Reading Swaps in a Minibinder for an XRE Family Regulator

The target is an XRE family transcriptional regulator from Chromobacterium, possibly a single domain of it.

Target sequence: MKLNTMTAQERKALAEAAGTDHVYLYQCGAGLRKPSPDLCRRIVKADPRFLLSDLRPDIWDANTSVAVSSNDECMNSEVQS

Starting binder sequence: GRSRRASERVIRVLSRVIRSALRRQRSPSLQARLRRRAAGLIGMARYLVAEEPGITASGLIDHLDDAARGIPDDEARRILVRVVARVRRRVPPQ

Backbone model:
Amino acid sequence: MKLNTMTAQERKALAEAAGTDHVYLYQCGAGLRKPSPDLCRRIVKADPRFLLSDLRPDIWDANTSVAVSSNDECMNSEVQS
Amino acid sequence: GRSRRASERVIRVLSRVIRSALRRQRSPSLQARLRRRAAGLIGMARYLVAEEPGITASGLIDHLDDAARGIPDDEARRILVRVVARVRRRVPPQ
Repeated sequence: MKLNTMTAQERKALAEAAGTDHVYLYQCGAGLRKPSPDLCRRIVKADPRFLLSDLRPDIWDANTSVAVSSNDECMNSEVQS
Repeated sequence: GRSRRASERVIRVLSRVIRSALRRQRSPSLQARLRRRAAGLIGMARYLVAEEPGITASGLIDHLDDAARGIPDDEARRILVRVVARVRRRVPPQ
């Protein structure tokens, strides 16, 4: 799921649920802003169709399959961004 | 009405100034990054006109300037801030 595929109504509903502004979400989806890690988590909680790696691939690498609870996902053998 | 027509003129002028700025870029990497951010600014302007009834040309340009100044790509940001400044000069405040 990507922010830039949402309708205005969907974006406004997500913004309210995530505690942010719909124009800010538009800007994030358009590549004008990077959402903070806290905002990313609120977005995924509000709409689980989103992945953290879709919102901030520089923070959460989609090709790591290690769950966050493992605590070794970034330090096993490589440095992650 | 008048506010909507002025805001639509902002979008037309923005598109024209962006096209000129893109033609000047020789680096394919910078041109691609610039095109992506520029499409974002145009899209945001259209979104605001559609979703914020009564937005003025001045208000729309202020939103564009704020968005451009926050772009997380230094080279694209510098170019697009200048683009928005040029749009402001070409579209009188209303």

All structures and binding effects here are computed, and only experiments could confirm them.

The starting binder is the first template, the design each mutant is built from and compared with. Its L48, in helix 2, rests against target V23. Is L48Y a swap to regret, going by predicted binding?

Result: Probably; predicted binding gets far worse, and the template stays. The mutant cannot be placed reliably on the target. A bulky, polar-tipped ring may not fit where leucine meets the small valine.

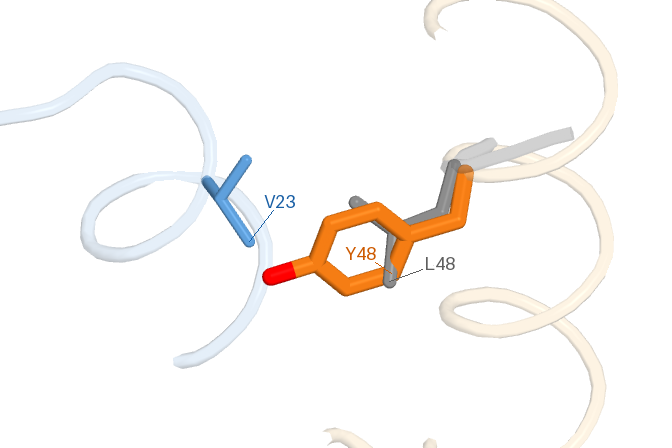
L48Y beside target V23, with the old side chain gray, the new one orange and target residues blue. Each close-up shows one of several predicted models, with close polar atoms joined by dashes; the text counts only contacts that most of the models share.

Binder D66, in helix 3, holds target R33 through a salt bridge and a backbone hydrogen bond. Any predicted binding penalty from D66T?

Result: None, and no bonus either, so the swap is not kept. Threonine loses the salt bridge but retains the backbone bond, suggesting that this charge pair is dispensable.

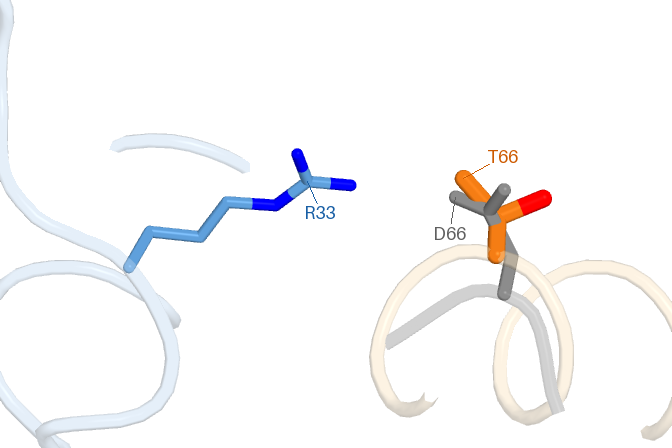
D66T beside target R33.

Binder I71, in a loop, leans on target L32. If I71V were made, would predicted binding suffer?

Result: No, it would hold about steady, and the template stands. The shorter valine only grazes L32, while binder M44 picks up target V23. Either the lost contact is minor or the new one offsets it.

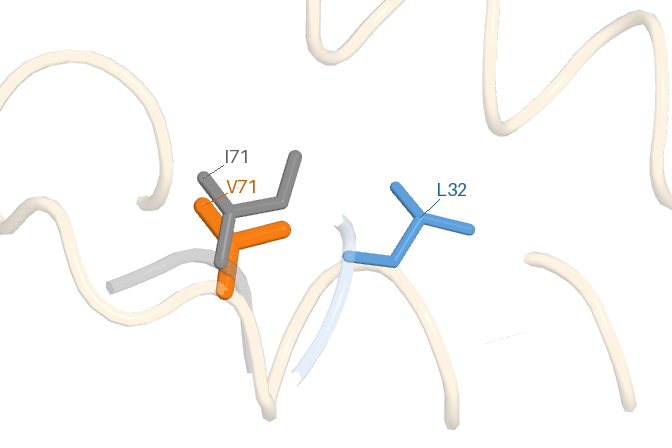
I71V beside target L32.

Binder Y47, in helix 2, lies against target A8, R11, H22, V23 and Y26 and hydrogen-bonds to H22. Would the predictions give cause to regret Y47D?

Result: Yes, computed binding is far worse, and the swap is dropped. No dependable complex emerges. Short, charged aspartate probably cannot replace a ring that spans these helical residues and carries a hydroxyl to H22.

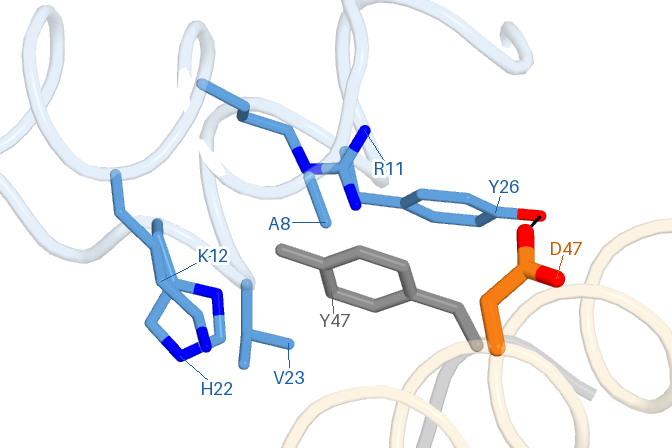
Y47D among target A8, R11, K12, H22, V23 and Y26.

Binder L41, in helix 2, sits against target L32, while A67, in helix 3, brushes target Q27, L32 and R33. Any modelled binding penalty from L41V/A67G?

Result: Yes, a penalty, so neither is kept. V41 still meets L32, but G67 loses touch with R33. Binder I71 gains a backbone hydrogen bond with L32, and binder E51 stops resting against target K12. Smaller side chains may fit less snugly, or glycine may loosen the helix; the pair cannot be separated.

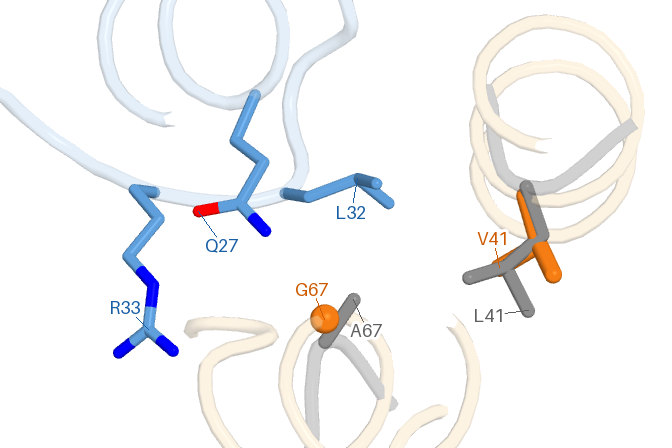
L41V/A67G near target Q27, L32 and R33.

Binder L41 can also be changed alone at its contact with target L32. If L41Y were made, would computed binding suffer?

Result: Yes, badly, and leucine stays. Tyrosine hardly reaches L32, and the binder also loses packing from I71 to L32 and from E51 to target K12. The large ring seems to disturb how the binder seats against this hydrophobic loop residue.

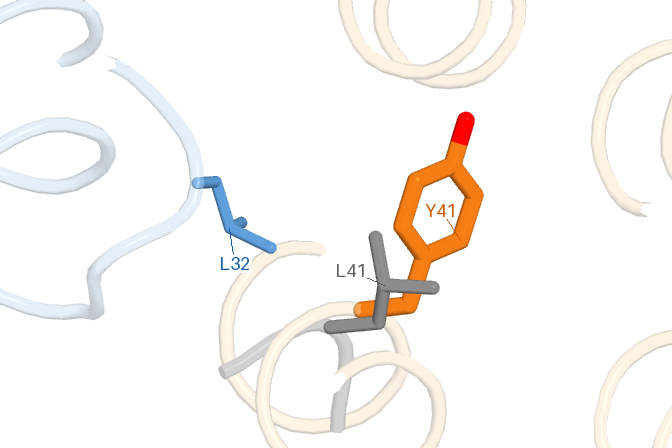
L41Y beside target L32.

Binder G1, at the chain's start, and I42, in helix 2, make no lasting contact with the target. Is G1S/I42V an order to regret, as far as predicted binding goes?

Result: No, predicted binding improves, and this mutant becomes the template. Neither new residue engages the target, so the contacts do not explain the gain, and neither swap can be credited alone.

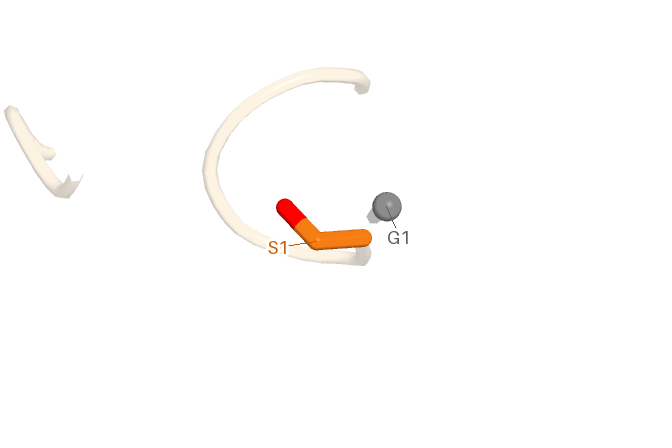
G1S, with no target residue close enough to draw.

In helix 2, binder G40 skims target Y26, A30 and L32. In this template, binder Y47 lies against target A8, R11, H22 and Y26, hydrogen-bonding to R11 and H22. Any predicted binding penalty from G40F/Y47L?

Result: Yes, a large one, and both are discarded. The mutant finds no trustworthy position on the target. Leucine lacks tyrosine's ring and hydroxyl, and phenylalanine may crowd a spot where glycine allowed close approach. Either could be responsible.

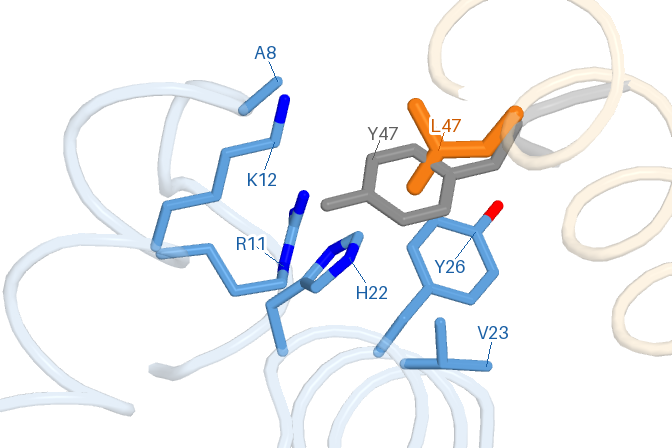
Y47L, with the mutant laid onto the earlier design's pose, among target A8, R11, K12, H22, V23 and Y26.

Binder E8, in helix 1, has no steady partner on the target. If E8L were made, would modelled binding suffer?

Result: No, it would stay about level, and the swap is not adopted. Leucine finds no partner either, which probably explains why losing the charge matters so little.

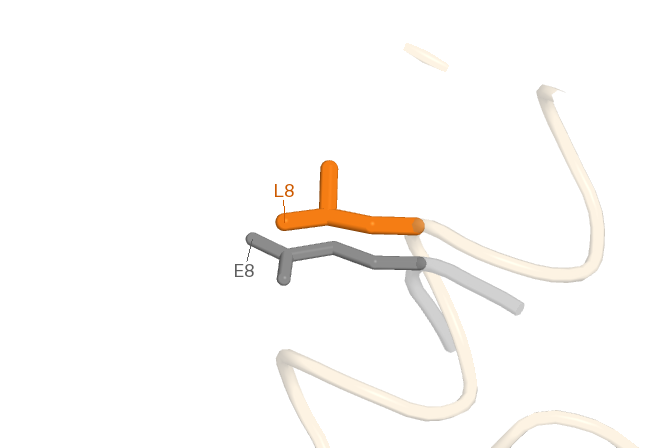
E8L, with no target residue near enough to show.

Binder E51, in helix 2, rests against target A8 and K12 and forms a salt bridge with K12. Binder D66 forms another with target R33. Do the predictions make E51Y/D66N a regrettable choice?

Result: They do; expected binding is far worse, and the template is unchanged. Y51 retains only A8, N66 hydrogen-bonds to R33, and binder Y47 gains target V23. Both salt bridges are gone. Since D66T was tolerated, position 51 is the likelier cause, though this mutant does not isolate it.

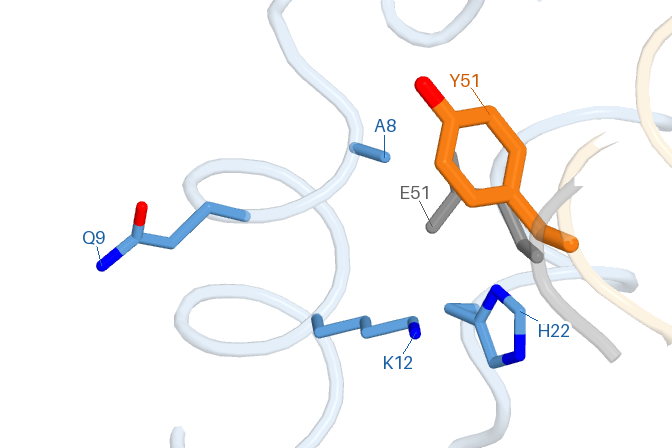
E51Y near target A8, Q9, K12 and H22.

Binder H63, in helix 3, makes no consistent contact with the target. Any computed binding penalty from H63R?

Result: None; it is a predicted bonus, and H63R joins G1S/I42V in the template. The longer arginine just grazes target V23. That may help, but so faint a contact does not clearly account for the gain.

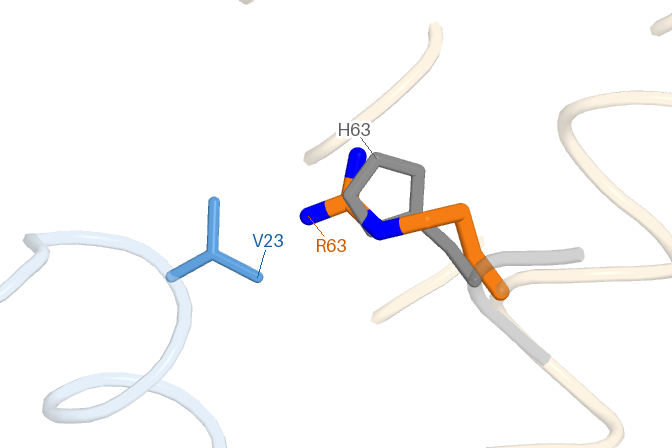
H63R near target V23.

Binder E8 has no steady target contact, and R36, in helix 2, lightly touches target A30. If E8L/R36L were made, would predicted binding suffer?

Result: No, it would remain much the same, and neither is carried forward. L8 stays clear of the target and L36 brushes A30 as arginine did, so these charges appear to contribute little.

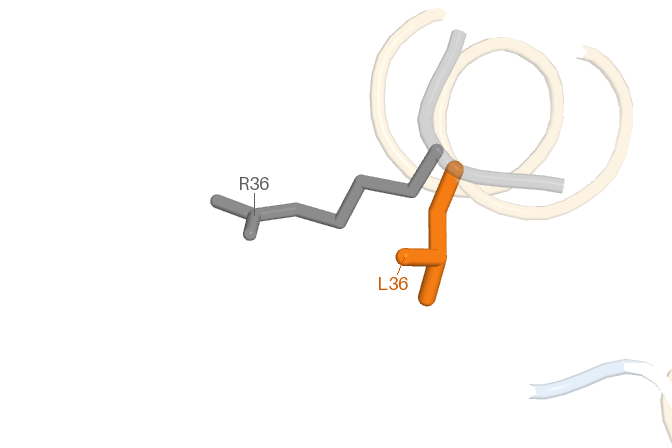
R36L, with no target residue close enough to draw.

Binder Y47 now lies against target A8, R11, H22, V23 and Y26, with a hydrogen bond to H22. Binder A67 skims target Q27, L32 and R33. Is Y47F/A67L something to regret ordering, on predicted binding?

Result: Probably; predicted binding falls steeply, and the template stays. F47 keeps only V23, while L67 presses against Q27 and makes a backbone hydrogen bond with R33. Binder R36 and R37 gain contacts along target G29 to G31, but binder G43 loses its bond to Y26, M44 loses L32 and L48 loses V23. The binder appears to shift, perhaps through the missing hydroxyl, the added bulk at 67, or both.

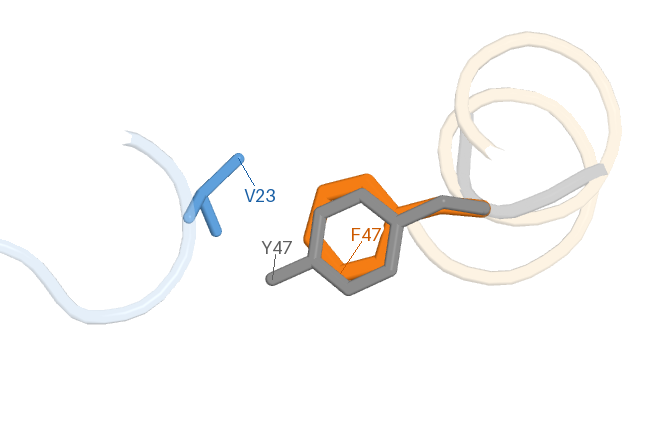
Y47F beside target V23, with the old binder laid onto the new pose.

Neither binder E8 nor I55, in the loop after helix 2, keeps contact with the target. Any expected binding penalty from E8L/I55L?

Result: None, but no benefit, so the template stands. Neither leucine engages the target, consistent with both positions lying outside the interface.

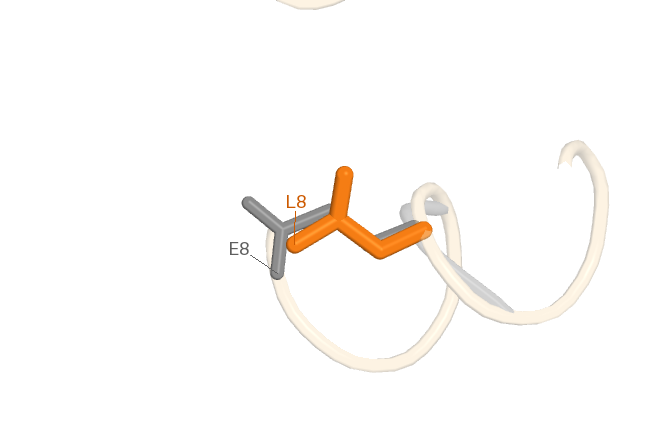
E8L, with no target residue within drawing range.

In the current template, binder E51 rests against target A8 and forms a salt bridge with K12. If E51A were made, would computed binding suffer?

Result: Yes, severely, and glutamate stays. Alanine makes only glancing contact with A8, K12 and H22, and binder P72 slips off target K34. This lone swap suggests that glutamate's reach and negative charge matter, which also fits the loss with E51Y/D66N.

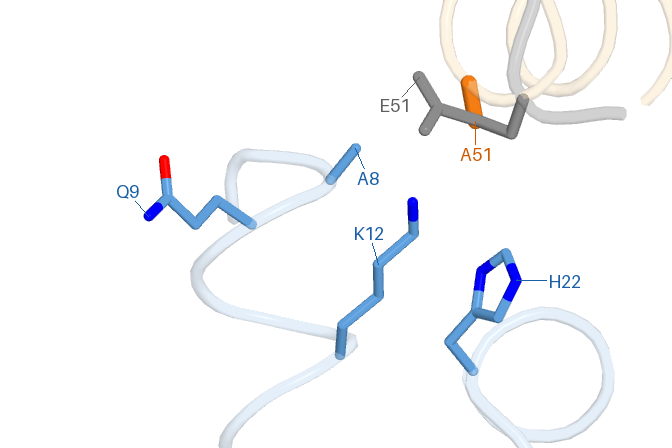
E51A near target A8, Q9, K12 and H22.

Binder Y47 spans the target patch around H22 and hydrogen-bonds to that histidine, while binder E51 pairs with target K12. Would Y47F/E51R be cause for regret in the predictions?

Result: Yes, modelled binding is far worse, and both are dropped. No reliable bound arrangement is found. Phenylalanine cannot make the hydroxyl's bond, and arginine may repel K12, but their shares of the loss are unknown.

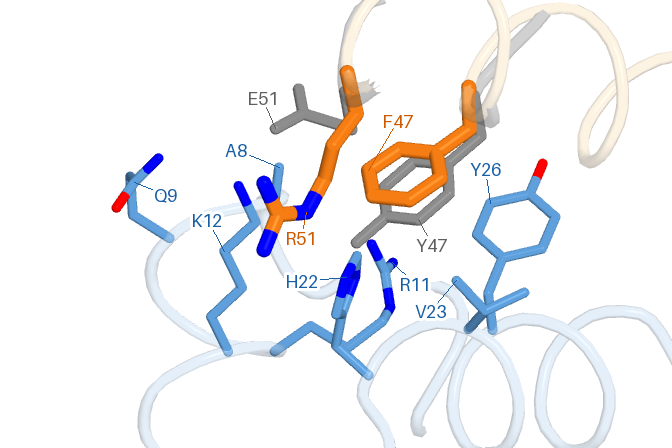
Y47F/E51R, with the mutant laid onto the earlier design's pose, among target A8, Q9, R11, K12, H22, V23 and Y26.

Binder I55 sits in its loop without a steady target partner. Any predicted binding penalty from I55L alone?

Result: None, and no bonus, so it is not kept. Leucine likewise makes no lasting contact, and exchanging similar hydrophobic residues here seems immaterial.

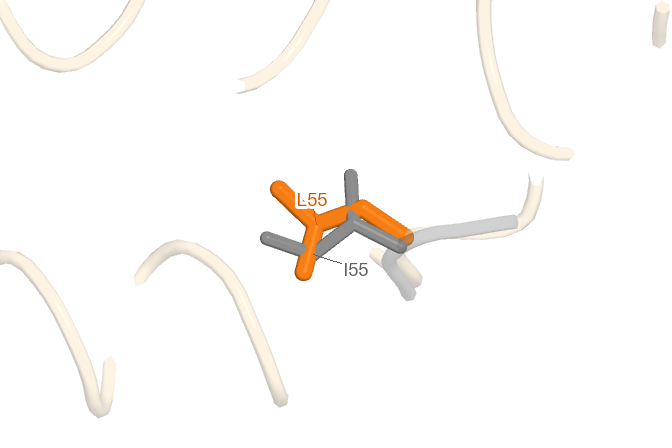
I55L, with no target residue near enough to show.

The best design overall carries G1S/I42V/H63R. It is predicted to bind far better than the start, with a confidently modelled interface whose main contacts are almost unchanged.

Final binder sequence: SRSRRASERVIRVLSRVIRSALRRQRSPSLQARLRRRAAGLVGMARYLVAEEPGITASGLIDRLDDAARGIPDDEARRILVRVVARVRRRVPPQ

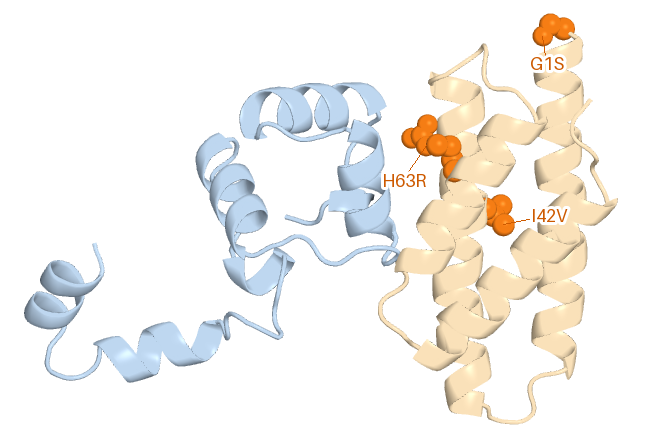
The whole final complex, with the target pale blue, the binder pale orange and side chains that differ from the start as orange spheres.

For this target, the predictions favor an interface led by binder helix 2. Position 47 suits tyrosine, its ring against target A8, R11, H22, V23 and Y26 and its hydroxyl available to H22. Position 51 suits glutamate, reaching target K12. Leucines at 41 and 48 cover target L32 and V23. Binder M44 against target Y26, Q27 and L32, the hydrogen bonds from binder R37 to target G31 and binder G43 to target Y26, and binder P72 against target K34 also persist, though these positions were never swapped.

The predictions tolerate threonine at binder 66 and valine at 71, and favor arginine at 63 and the S1/V42 pair for reasons the contacts leave unclear. They argue against tyrosine at 41 or 48, against replacing Y47 or E51 and, more tentatively because those swaps came in pairs, against changing the small binder residues G40 and A67.